# Mutating an antibody Fv against O74797

The target is the protein with UniProt accession O74797: MGKFALNLNAELTGVKNLAPKDEESFYYAFKVQCSGCREIHDNAIEISRSETHSIPGSKGEANLIWTCKNCRKTCSFVIEGPFSPYNDSQETKKVLVLECRGCELVEFIPQGEWIANGAESNTLFDEIVLEDDWYDYDENASSEVSITNLEWSISKA

The starting Fv, with its heavy and light chains each numbered sequentially, is: VH: QLQLQESGPGLVKPSETLTLTCTVSGGSISSSSYYWVWIRQPPGKGLEWIGSIYYSGRTYYNPSLKSRVTVSVDTSKNQFSLKLNSVAATDTALYYCARHVGYEYTGKSYFDYWGQGTLVTVSS VL: QSALTQPASVSGSPGQSITISCTGTSSDVGRYNYVSWYQQHPGKAPELMIYDVSNRPSGVSDRFSGSKSGNTASLTISGLQAEDEADYYCSSYAGSYTWVFGGGTKLTVL

A model of the two together, with the target as the first chain:
Amino acid sequence: MGKFALNLNAELTGVKNLAPKDEESFYYAFKVQCSGCREIHDNAIEISRSETHSIPGSKGEANLIWTCKNCRKTCSFVIEGPFSPYNDSQETKKVLVLECRGCELVEFIPQGEWIANGAESNTLFDEIVLEDDWYDYDENASSEVSITNLEWSISKA
Amino acid sequence: QLQLQESGPGLVKPSETLTLTCTVSGGSISSSSYYWVWIRQPPGKGLEWIGSIYYSGRTYYNPSLKSRVTVSVDTSKNQFSLKLNSVAATDTALYYCARHVGYEYTGKSYFDYWGQGTLVTVSS
Amino acid sequence: QSALTQPASVSGSPGQSITISCTGTSSDVGRYNYVSWYQQHPGKAPELMIYDVSNRPSGVSDRFSGSKSGNTASLTISGLQAEDEADYYCSSYAGSYTWVFGGGTKLTVL
């Protein structure tokens, strides 16, 4: 059991406030390792703030209850606090914290839609896909914008 | 028991918009564990995934159809719908709605409940 | 266009075992363990037979089994019966919340 931080380092050109498009309903995808049997599961799990599940045998709740396919240990995942919008280009910053019981987070998969603003124009970009480098044009700033060299990492918090 | 039923016109003229509705009964569409999907089967051919929707309104589409497709959900009516614009003869198919398991037990791996299908013919 | 490849038809006699192949790419079948198989009788909706490569849902006969090697998944039906005559489709997750189906295989029981 423990707290994990999701960290991001990315090169931002002409944009700010990178975050999930709809944080309340966003699904964060992670590959996990069971703490009981140490199996690393190839299929990612998805955790959303919008989900609430009772933890078996407890008054506690979690955003996801997951059972290890290999050893059948029950794991729980809680998103703690909001996603912190990413602004510090080329600096590693903690953007999300999760409490995990029974499993460890080993890899983040940046699927789904992301949102950002033009750094000086505040032009809205709300269909950003981060599975690869992202490029666009800011009409209000008459300049190209990009989010590149994404490095996601997971650390114990 | 969960049941899905497609409804809509059986005949649509070329260049018009096809609209289908799927009514879910015996269970709630408002579940974060499931995607609600449209799949079609042209006569004598295989299955083609069209698109999926979460109850919150988030959608995912087959890239080959994305420019013409809109899927929507109405949680108050326990329904979801397909709109396919600018139809042609090649859009003639049996259209299914289905439930897709997008959650923990099996991941994003299968379509467990299907409607009976509704035949849509595109003809002038 | 990442359709999965299946043989158009297979046939067998009652009591035999048959195998239907489903070949994808390293971006779908080869990458994910989200392969499922569906049986479709004429005039009926498809029914789930196998999920996650090899798992049977409750109520599906143990004569149906699934496996995967590399980019190819396989459905095996043992002890073939007349009621197994149907169309069979594989499906795989293809990343970014997308799905692909195979073209289908007509199984004939002779």

All structures and outcomes here are computed predictions, and none has been checked by experiment.

## Trial 1: heavy E104Q/K108Y

The heavy E104Q/K108Y variant is predicted to bind as poorly as the starting Fv. These mutations replace an acid and a base in CDR-H3 with an amide and an aromatic ring. Neither design settles into a reliable pose, so there are no contacts to compare. The starting Fv remains the template, the design on which the next trial builds.

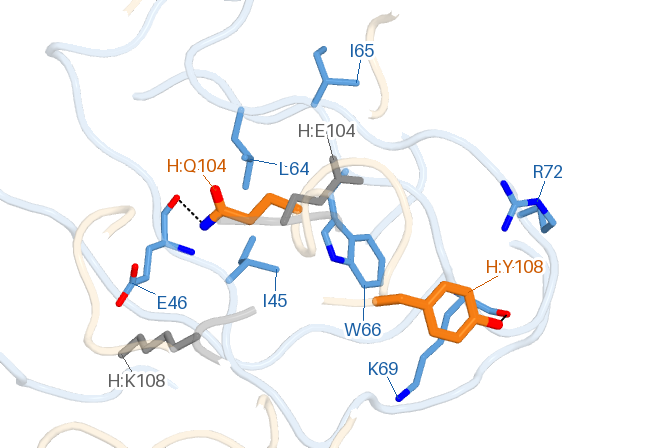
Heavy E104Q/K108Y near target W66, K69 and R72, with old side chains in gray, new ones in orange and target residues in blue. Only one of the repeated predictions is pictured each time, with dashes for its possible hydrogen bonds; only those that persist from model to model count as bonds in the text.

## Trial 2: heavy V37G/E104Q

In this Fv, heavy V37G/E104Q does not alter the poor predicted binding. Removing a CDR-H1 side chain while neutralizing heavy E104 leaves the antibody's placement just as uncertain, and neither mutation is kept.

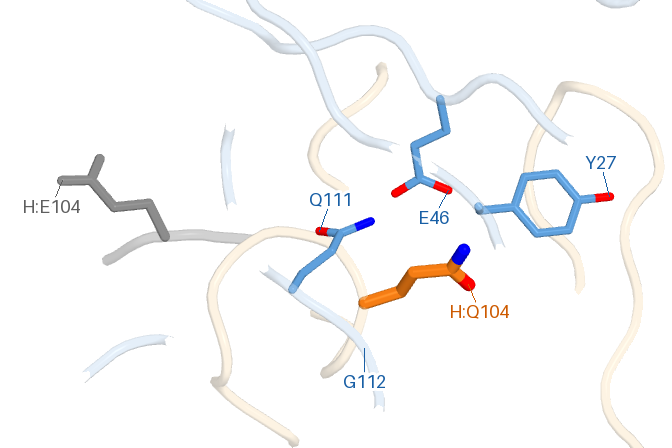
Heavy E104Q near target Y27, E46 and Q111, with the old binder overlaid on the new pose.

## Trial 3: heavy Y105F and light S96R

This variant adds heavy Y105F and light S96R to the template, and it is predicted to be by far the stronger binder. A well-defined pose emerges. In CDR-L3, light R96 rests against target Y27 and makes a backbone hydrogen bond to target E46. In CDR-H3, the backbone of heavy F105 bonds to target R72.

Arginine can lie along an aromatic ring in a way that the short serine cannot, which may help, though this trial does not separate the mutations. Both enter the template.

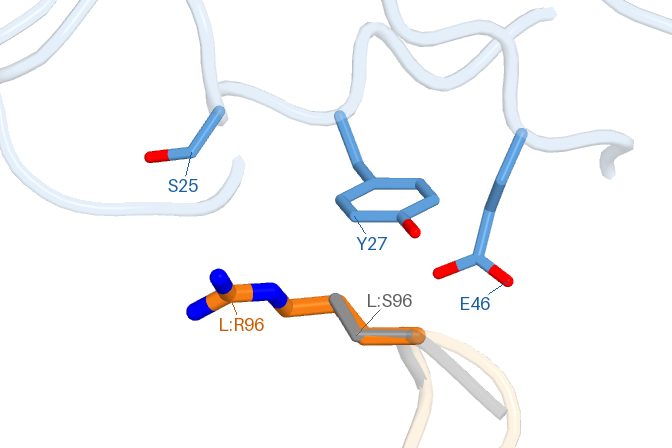
Light S96R near target S25, Y27 and E46, with the old binder overlaid on the new pose.

## Trial 4: heavy Y103W/E104Q

The heavy Y103W/E104Q variant is expected to keep roughly the template's affinity. Heavy Y103 only grazes target E46, and the larger tryptophan merely brushes target W66 and T67. Heavy Q104 retains the main-chain hydrogen bond with target T67, while its packing moves from target W66 to I65.

Elsewhere, heavy R58 trades target H53 for Y27. The contacts seem to be rearranged without net benefit, and the template stands.

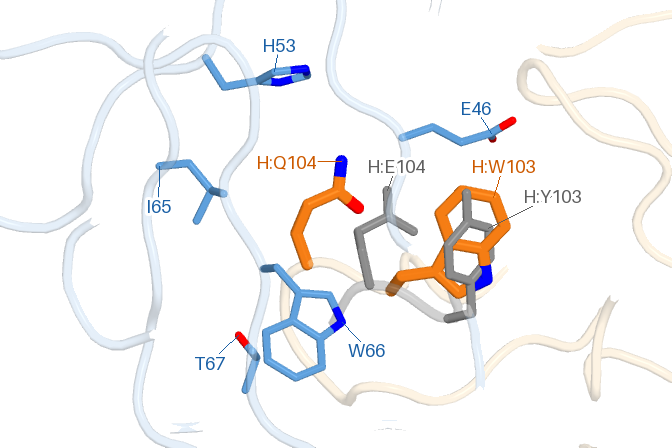
Heavy Y103W/E104Q with target E46, H53, I65, W66 and T67.

## Trial 5: heavy E104Q/F105W and light R96S

Heavy E104Q/F105W with light R96S sharply reduces predicted binding. The pose becomes unreliable, so the contacts with target Y27, T67 and R72 can no longer be assigned. Either the shortened light 96 or the bulkier heavy 105 could be responsible, perhaps together with the glutamine. The variant is dropped.

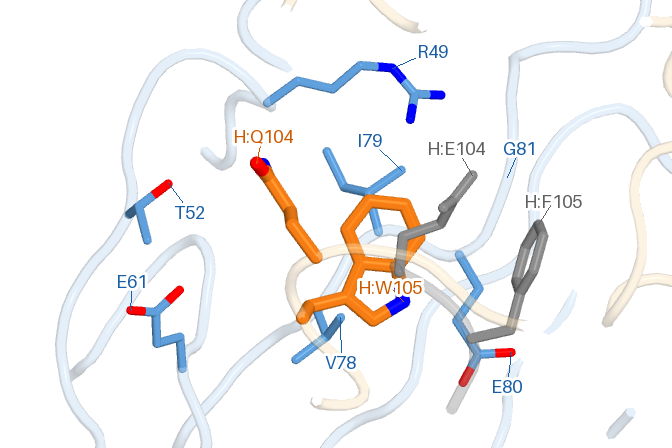
Heavy E104Q/F105W near target R49, E61 and I79, with the old binder overlaid on the new pose.

## Trial 6: heavy E104Q and light R96S

Built from the same template, the variant with heavy E104Q and light R96S is modelled as a much weaker binder and is discarded. The pose is lost even with heavy F105 intact. Since it survives heavy E104Q in trial 4, the likeliest cause is the removal of light R96 and its packing against target Y27.

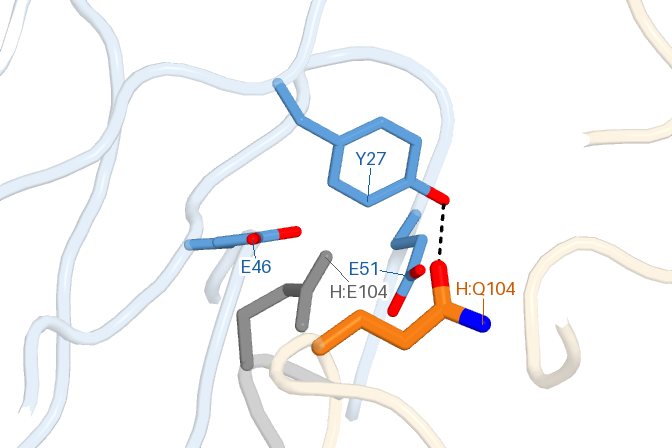
Heavy E104Q near target Y27, E46 and E51, with the old binder overlaid on the new pose.

## Trial 7: heavy E104Q/F105Y

The heavy E104Q/F105Y variant is predicted to lose affinity. Heavy Q104 lies against target L64 and W66. The restored heavy Y105 gives up the backbone bond to target R72, instead hydrogen-bonding to target H53 and T67 and packing against H53 and I65.

The hydroxyl may draw the loop into a less favorable arrangement, although the glutamine could share the blame. The template keeps heavy E104 and F105.

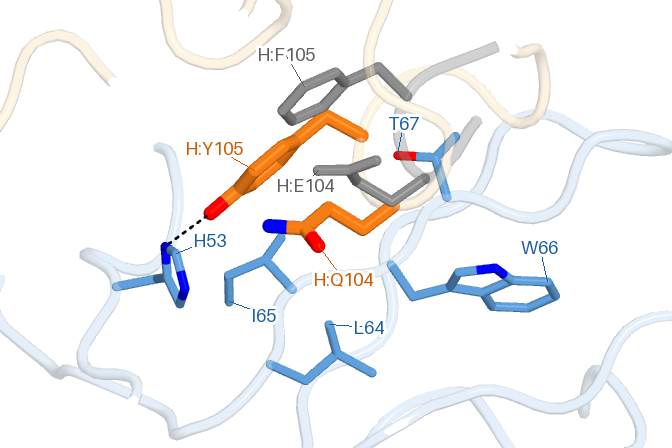
Heavy E104Q/F105Y with target H53, L64, I65, W66 and T67.

## Trial 8: heavy H100Y/E104Q

In this Fv, heavy H100Y/E104Q reduces computed binding. Neither histidine nor tyrosine at heavy 100 makes lasting contact with the target. At heavy 104, the main-chain bond slips from target T67 to W66 and the packing from W66 to L64, while heavy F105 loses its bond to target R72.

As in trial 7, CDR-H3 appears to sit differently along the target strand, which may account for the decline. The template is unchanged.

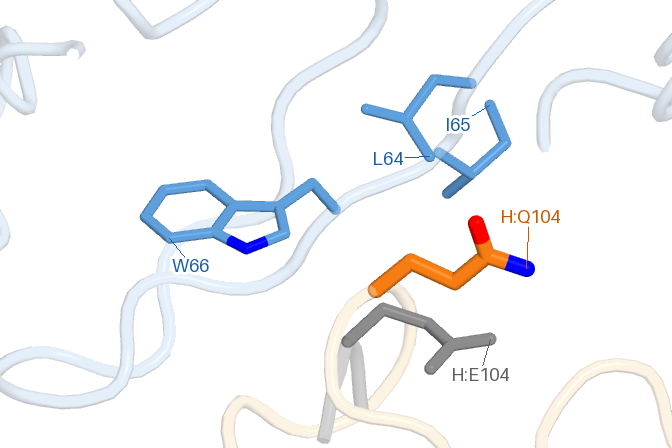
Heavy E104Q with target L64, I65 and W66.

## Trial 9: heavy H100Y/Y103W/E104Q and light R56K

Adding heavy H100Y/Y103W/E104Q and light R56K to the template gives a far stronger predicted binder. Where heavy Y103 skims target E46, W103 now packs against target I45, E46 and W66, a largely nonpolar patch suited to a broad indole ring. Heavy Q104 meets target L64 and preserves the main-chain bond with T67. Heavy R58 leaves target H53 to hydrogen-bond with Y27 and S50.

Heavy 100 and light 56 have no stable target contact before or after. Yet heavy Y103W/E104Q alone brings no gain in trial 4, so one or both probably help indirectly, perhaps by seating the tryptophan. All four mutations are carried forward.

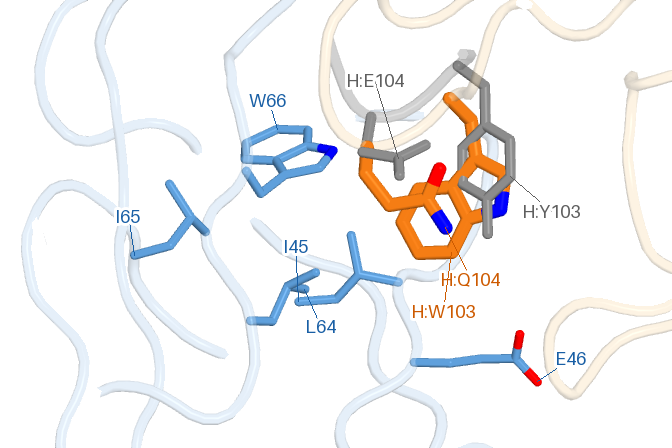
Heavy Y103W/E104Q with target I45, E46, L64, I65 and W66.

## Trial 10: heavy K108D and light S27K/S54K

The variant with heavy K108D and light S27K/S54K is expected to have about the template's affinity. Unlike the lysine it replaces, heavy D108 forms a salt bridge with target K69, and light D52 joins in. Light K27 only just reaches target E131, and light K54 finds no regular partner.

The charge pairing looks favorable, so the contacts do not explain the flat result. These mutations are set aside.

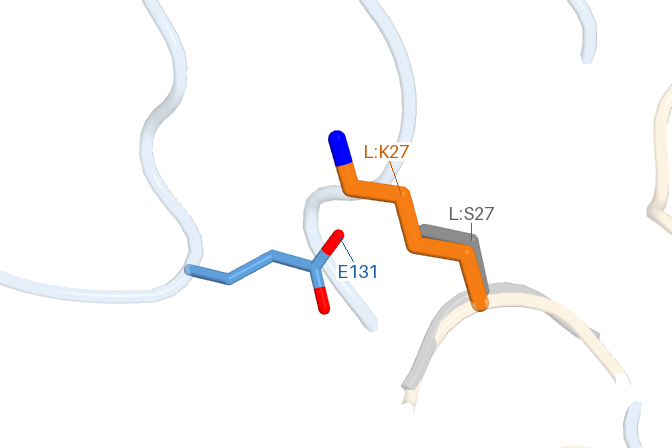
Light S27K with target E131.

## Trial 11: heavy Y55H/V101I/K108D

In this Fv, heavy Y55H/V101I/K108D slightly boosts predicted binding. Heavy D108 and light D52 again pair with target K69, and heavy Q104 adds packing against target W66, while light Y97 loses its packing on target E51. Heavy 55 and 101 have no persistent target contact in either form.

An acid should suit a target lysine better than another lysine does, but the small gain cannot be assigned to heavy K108D alone. This variant becomes the template.

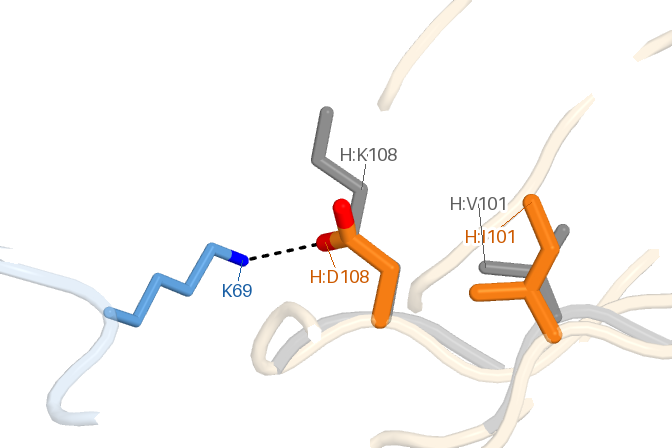
Heavy V101I/K108D with target K69.

## Trial 12: heavy H55Y/I101Y and light S27K

Built from the new template, the variant with heavy H55Y/I101Y and light S27K is predicted to be the weaker binder. None of these positions consistently touches the target before or after, so the contacts offer no explanation. One possibility is that a tyrosine at heavy 101 disturbs the shape of CDR-H3. The variant is dropped.

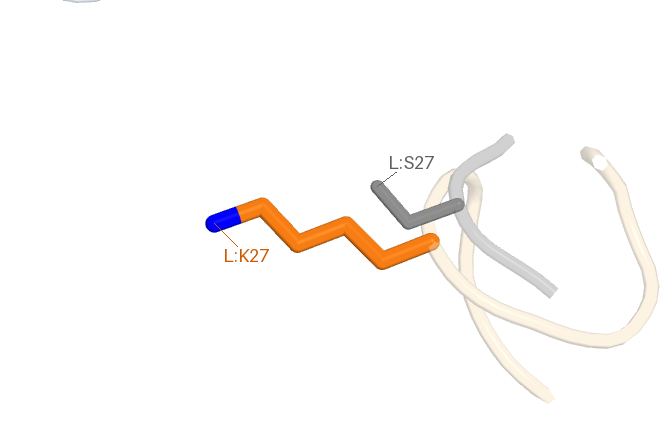
Light S27K, with no target residue near enough to be shown.

## Trial 13: heavy V37G/H55Y and light S27K

The variant with heavy V37G/H55Y and light S27K is predicted to roughly match the template's affinity, and it is not adopted. Light K27 makes a salt bridge with target E131 that serine cannot, without any net gain. Heavy 37 and 55 still do not engage the target.

Heavy H55Y and light S27K also appear in trial 12, which makes heavy I101Y the likelier liability there, unless heavy V37G compensates here.

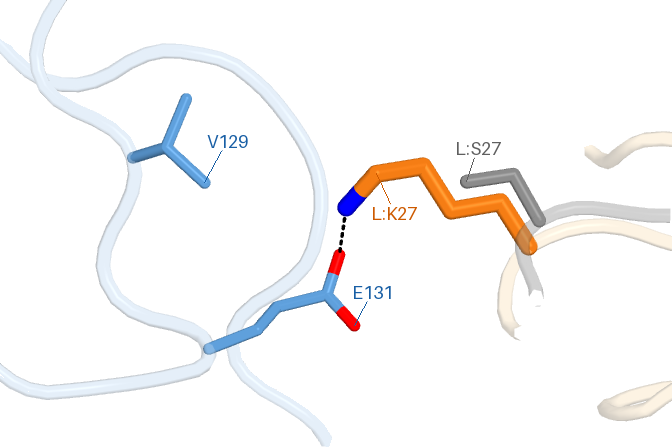
Light S27K with target V129 and E131.

## Trial 14: heavy I101L and light S27K/T98N

Heavy I101L with light S27K/T98N leaves modelled binding about the same. Light K27 lightly brushes target V129 and E131, and light R31 gains packing against target I109. Heavy 101 and light 98 lack stable target contacts either way. The additions seem too marginal to matter, or they offset one another, and the template stands.

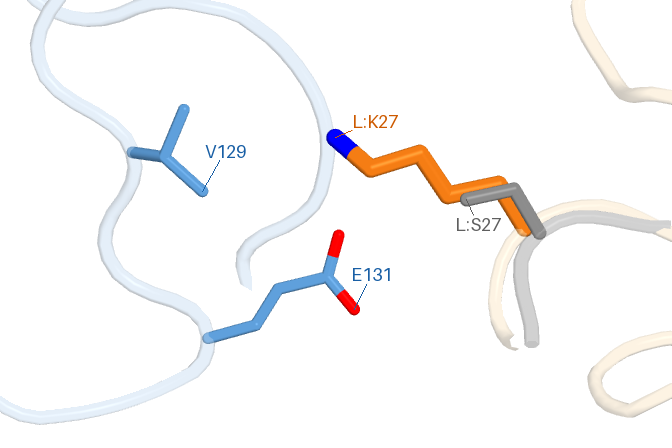
Light S27K with target V129 and E131.

## Trial 15: heavy I101L

With heavy I101L as its only change from the template, this variant is a slightly stronger predicted binder. Neither isomer holds a contact with the target, so the effect is presumably indirect. Moving the branch point away from the backbone may let CDR-H3 settle more comfortably.

The light chain mutations in trial 14 apparently mask this small benefit. Heavy L101 joins the template.

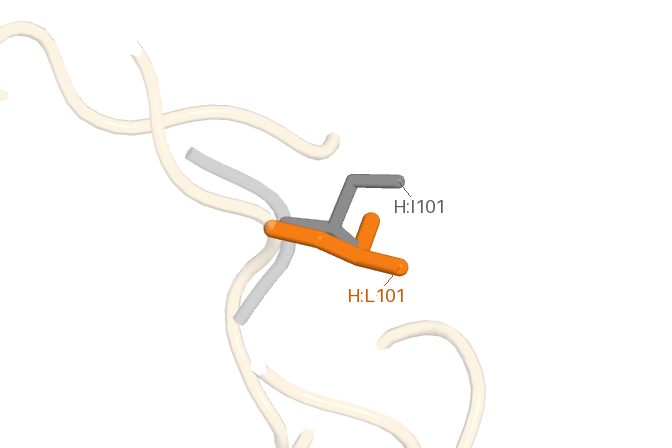
Heavy I101L, with no target residue near enough to be shown.

## Trial 16: light R96F

The light R96F variant is predicted to lose affinity. Phenylalanine keeps the packing against target Y27 and the backbone bond to E46, and it also reaches target Q111. Across the interface, however, heavy Q104 loses its packing on target L64.

Covering target Y27 is evidently only part of the job. Arginine's charge may also suit the neighborhood of target E46, although no salt bridge is seen. The template keeps light R96.

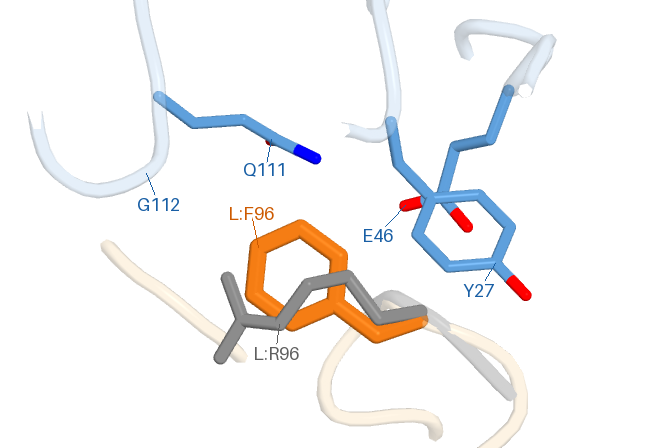
Light R96F with target Y27, E46, Q111 and G112.

## The final design

The best design comes from trial 15 and carries heavy Y55H/H100Y/V101L/Y103W/E104Q/Y105F/K108D and light R56K/S96R. Its interface is modelled with confidence, and it is predicted to bind far better than the starting Fv.

Its sequence is: VH: QLQLQESGPGLVKPSETLTLTCTVSGGSISSSSYYWVWIRQPPGKGLEWIGSIYHSGRTYYNPSLKSRVTVSVDTSKNQFSLKLNSVAATDTALYYCARYLGWQFTGDSYFDYWGQGTLVTVSS VL: QSALTQPASVSGSPGQSITISCTGTSSDVGRYNYVSWYQQHPGKAPELMIYDVSNKPSGVSDRFSGSKSGNTASLTISGLQAEDEADYYCSSYAGRYTWVFGGGTKLTVL

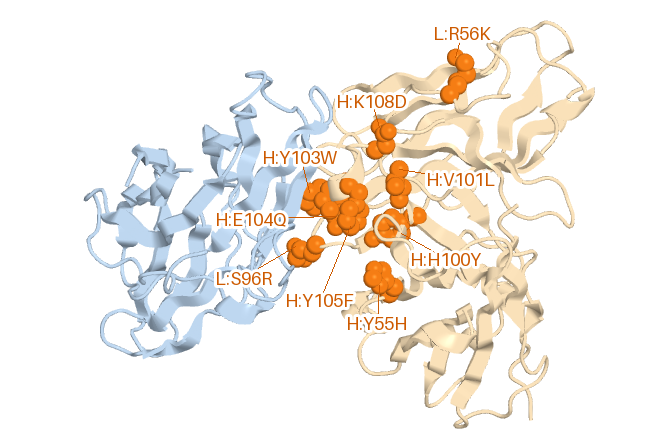
The final complex, with the target in pale blue, the Fv in pale orange and the side chains that differ from the start as orange spheres.

## What this target wants from a binder

On the light chain, the predictions favor arginine at position 96, lying against target Y27 alongside light Y97. Unmutated polar residues support it. Light Y32 and Y93 hydrogen-bond to target E46, and light R31 pairs with target E131. From CDR-H2, heavy R58 and Y60 hold target E51.

In CDR-H3, they favor tryptophan at heavy 103 over target I45, E46, L64 and W66, glutamine at heavy 104 with its main chain bonded to target T67, and phenylalanine at heavy 105 with its backbone bonded to target R72. The tryptophan and glutamine pay off when accompanied by heavy Y100 and light K56. Leucine at heavy 101 adds a little, and an acid at heavy 108 complements target K69, though its own benefit is uncertain.

The predictions argue against serine or phenylalanine at light 96 and, more tentatively, against tyrosine at heavy 101 or 105. Lysine at light 27 brings no evident gain, even when it reaches target E131. They also disfavor combinations that pull heavy F105 away from target R72, even when new contacts form in exchange.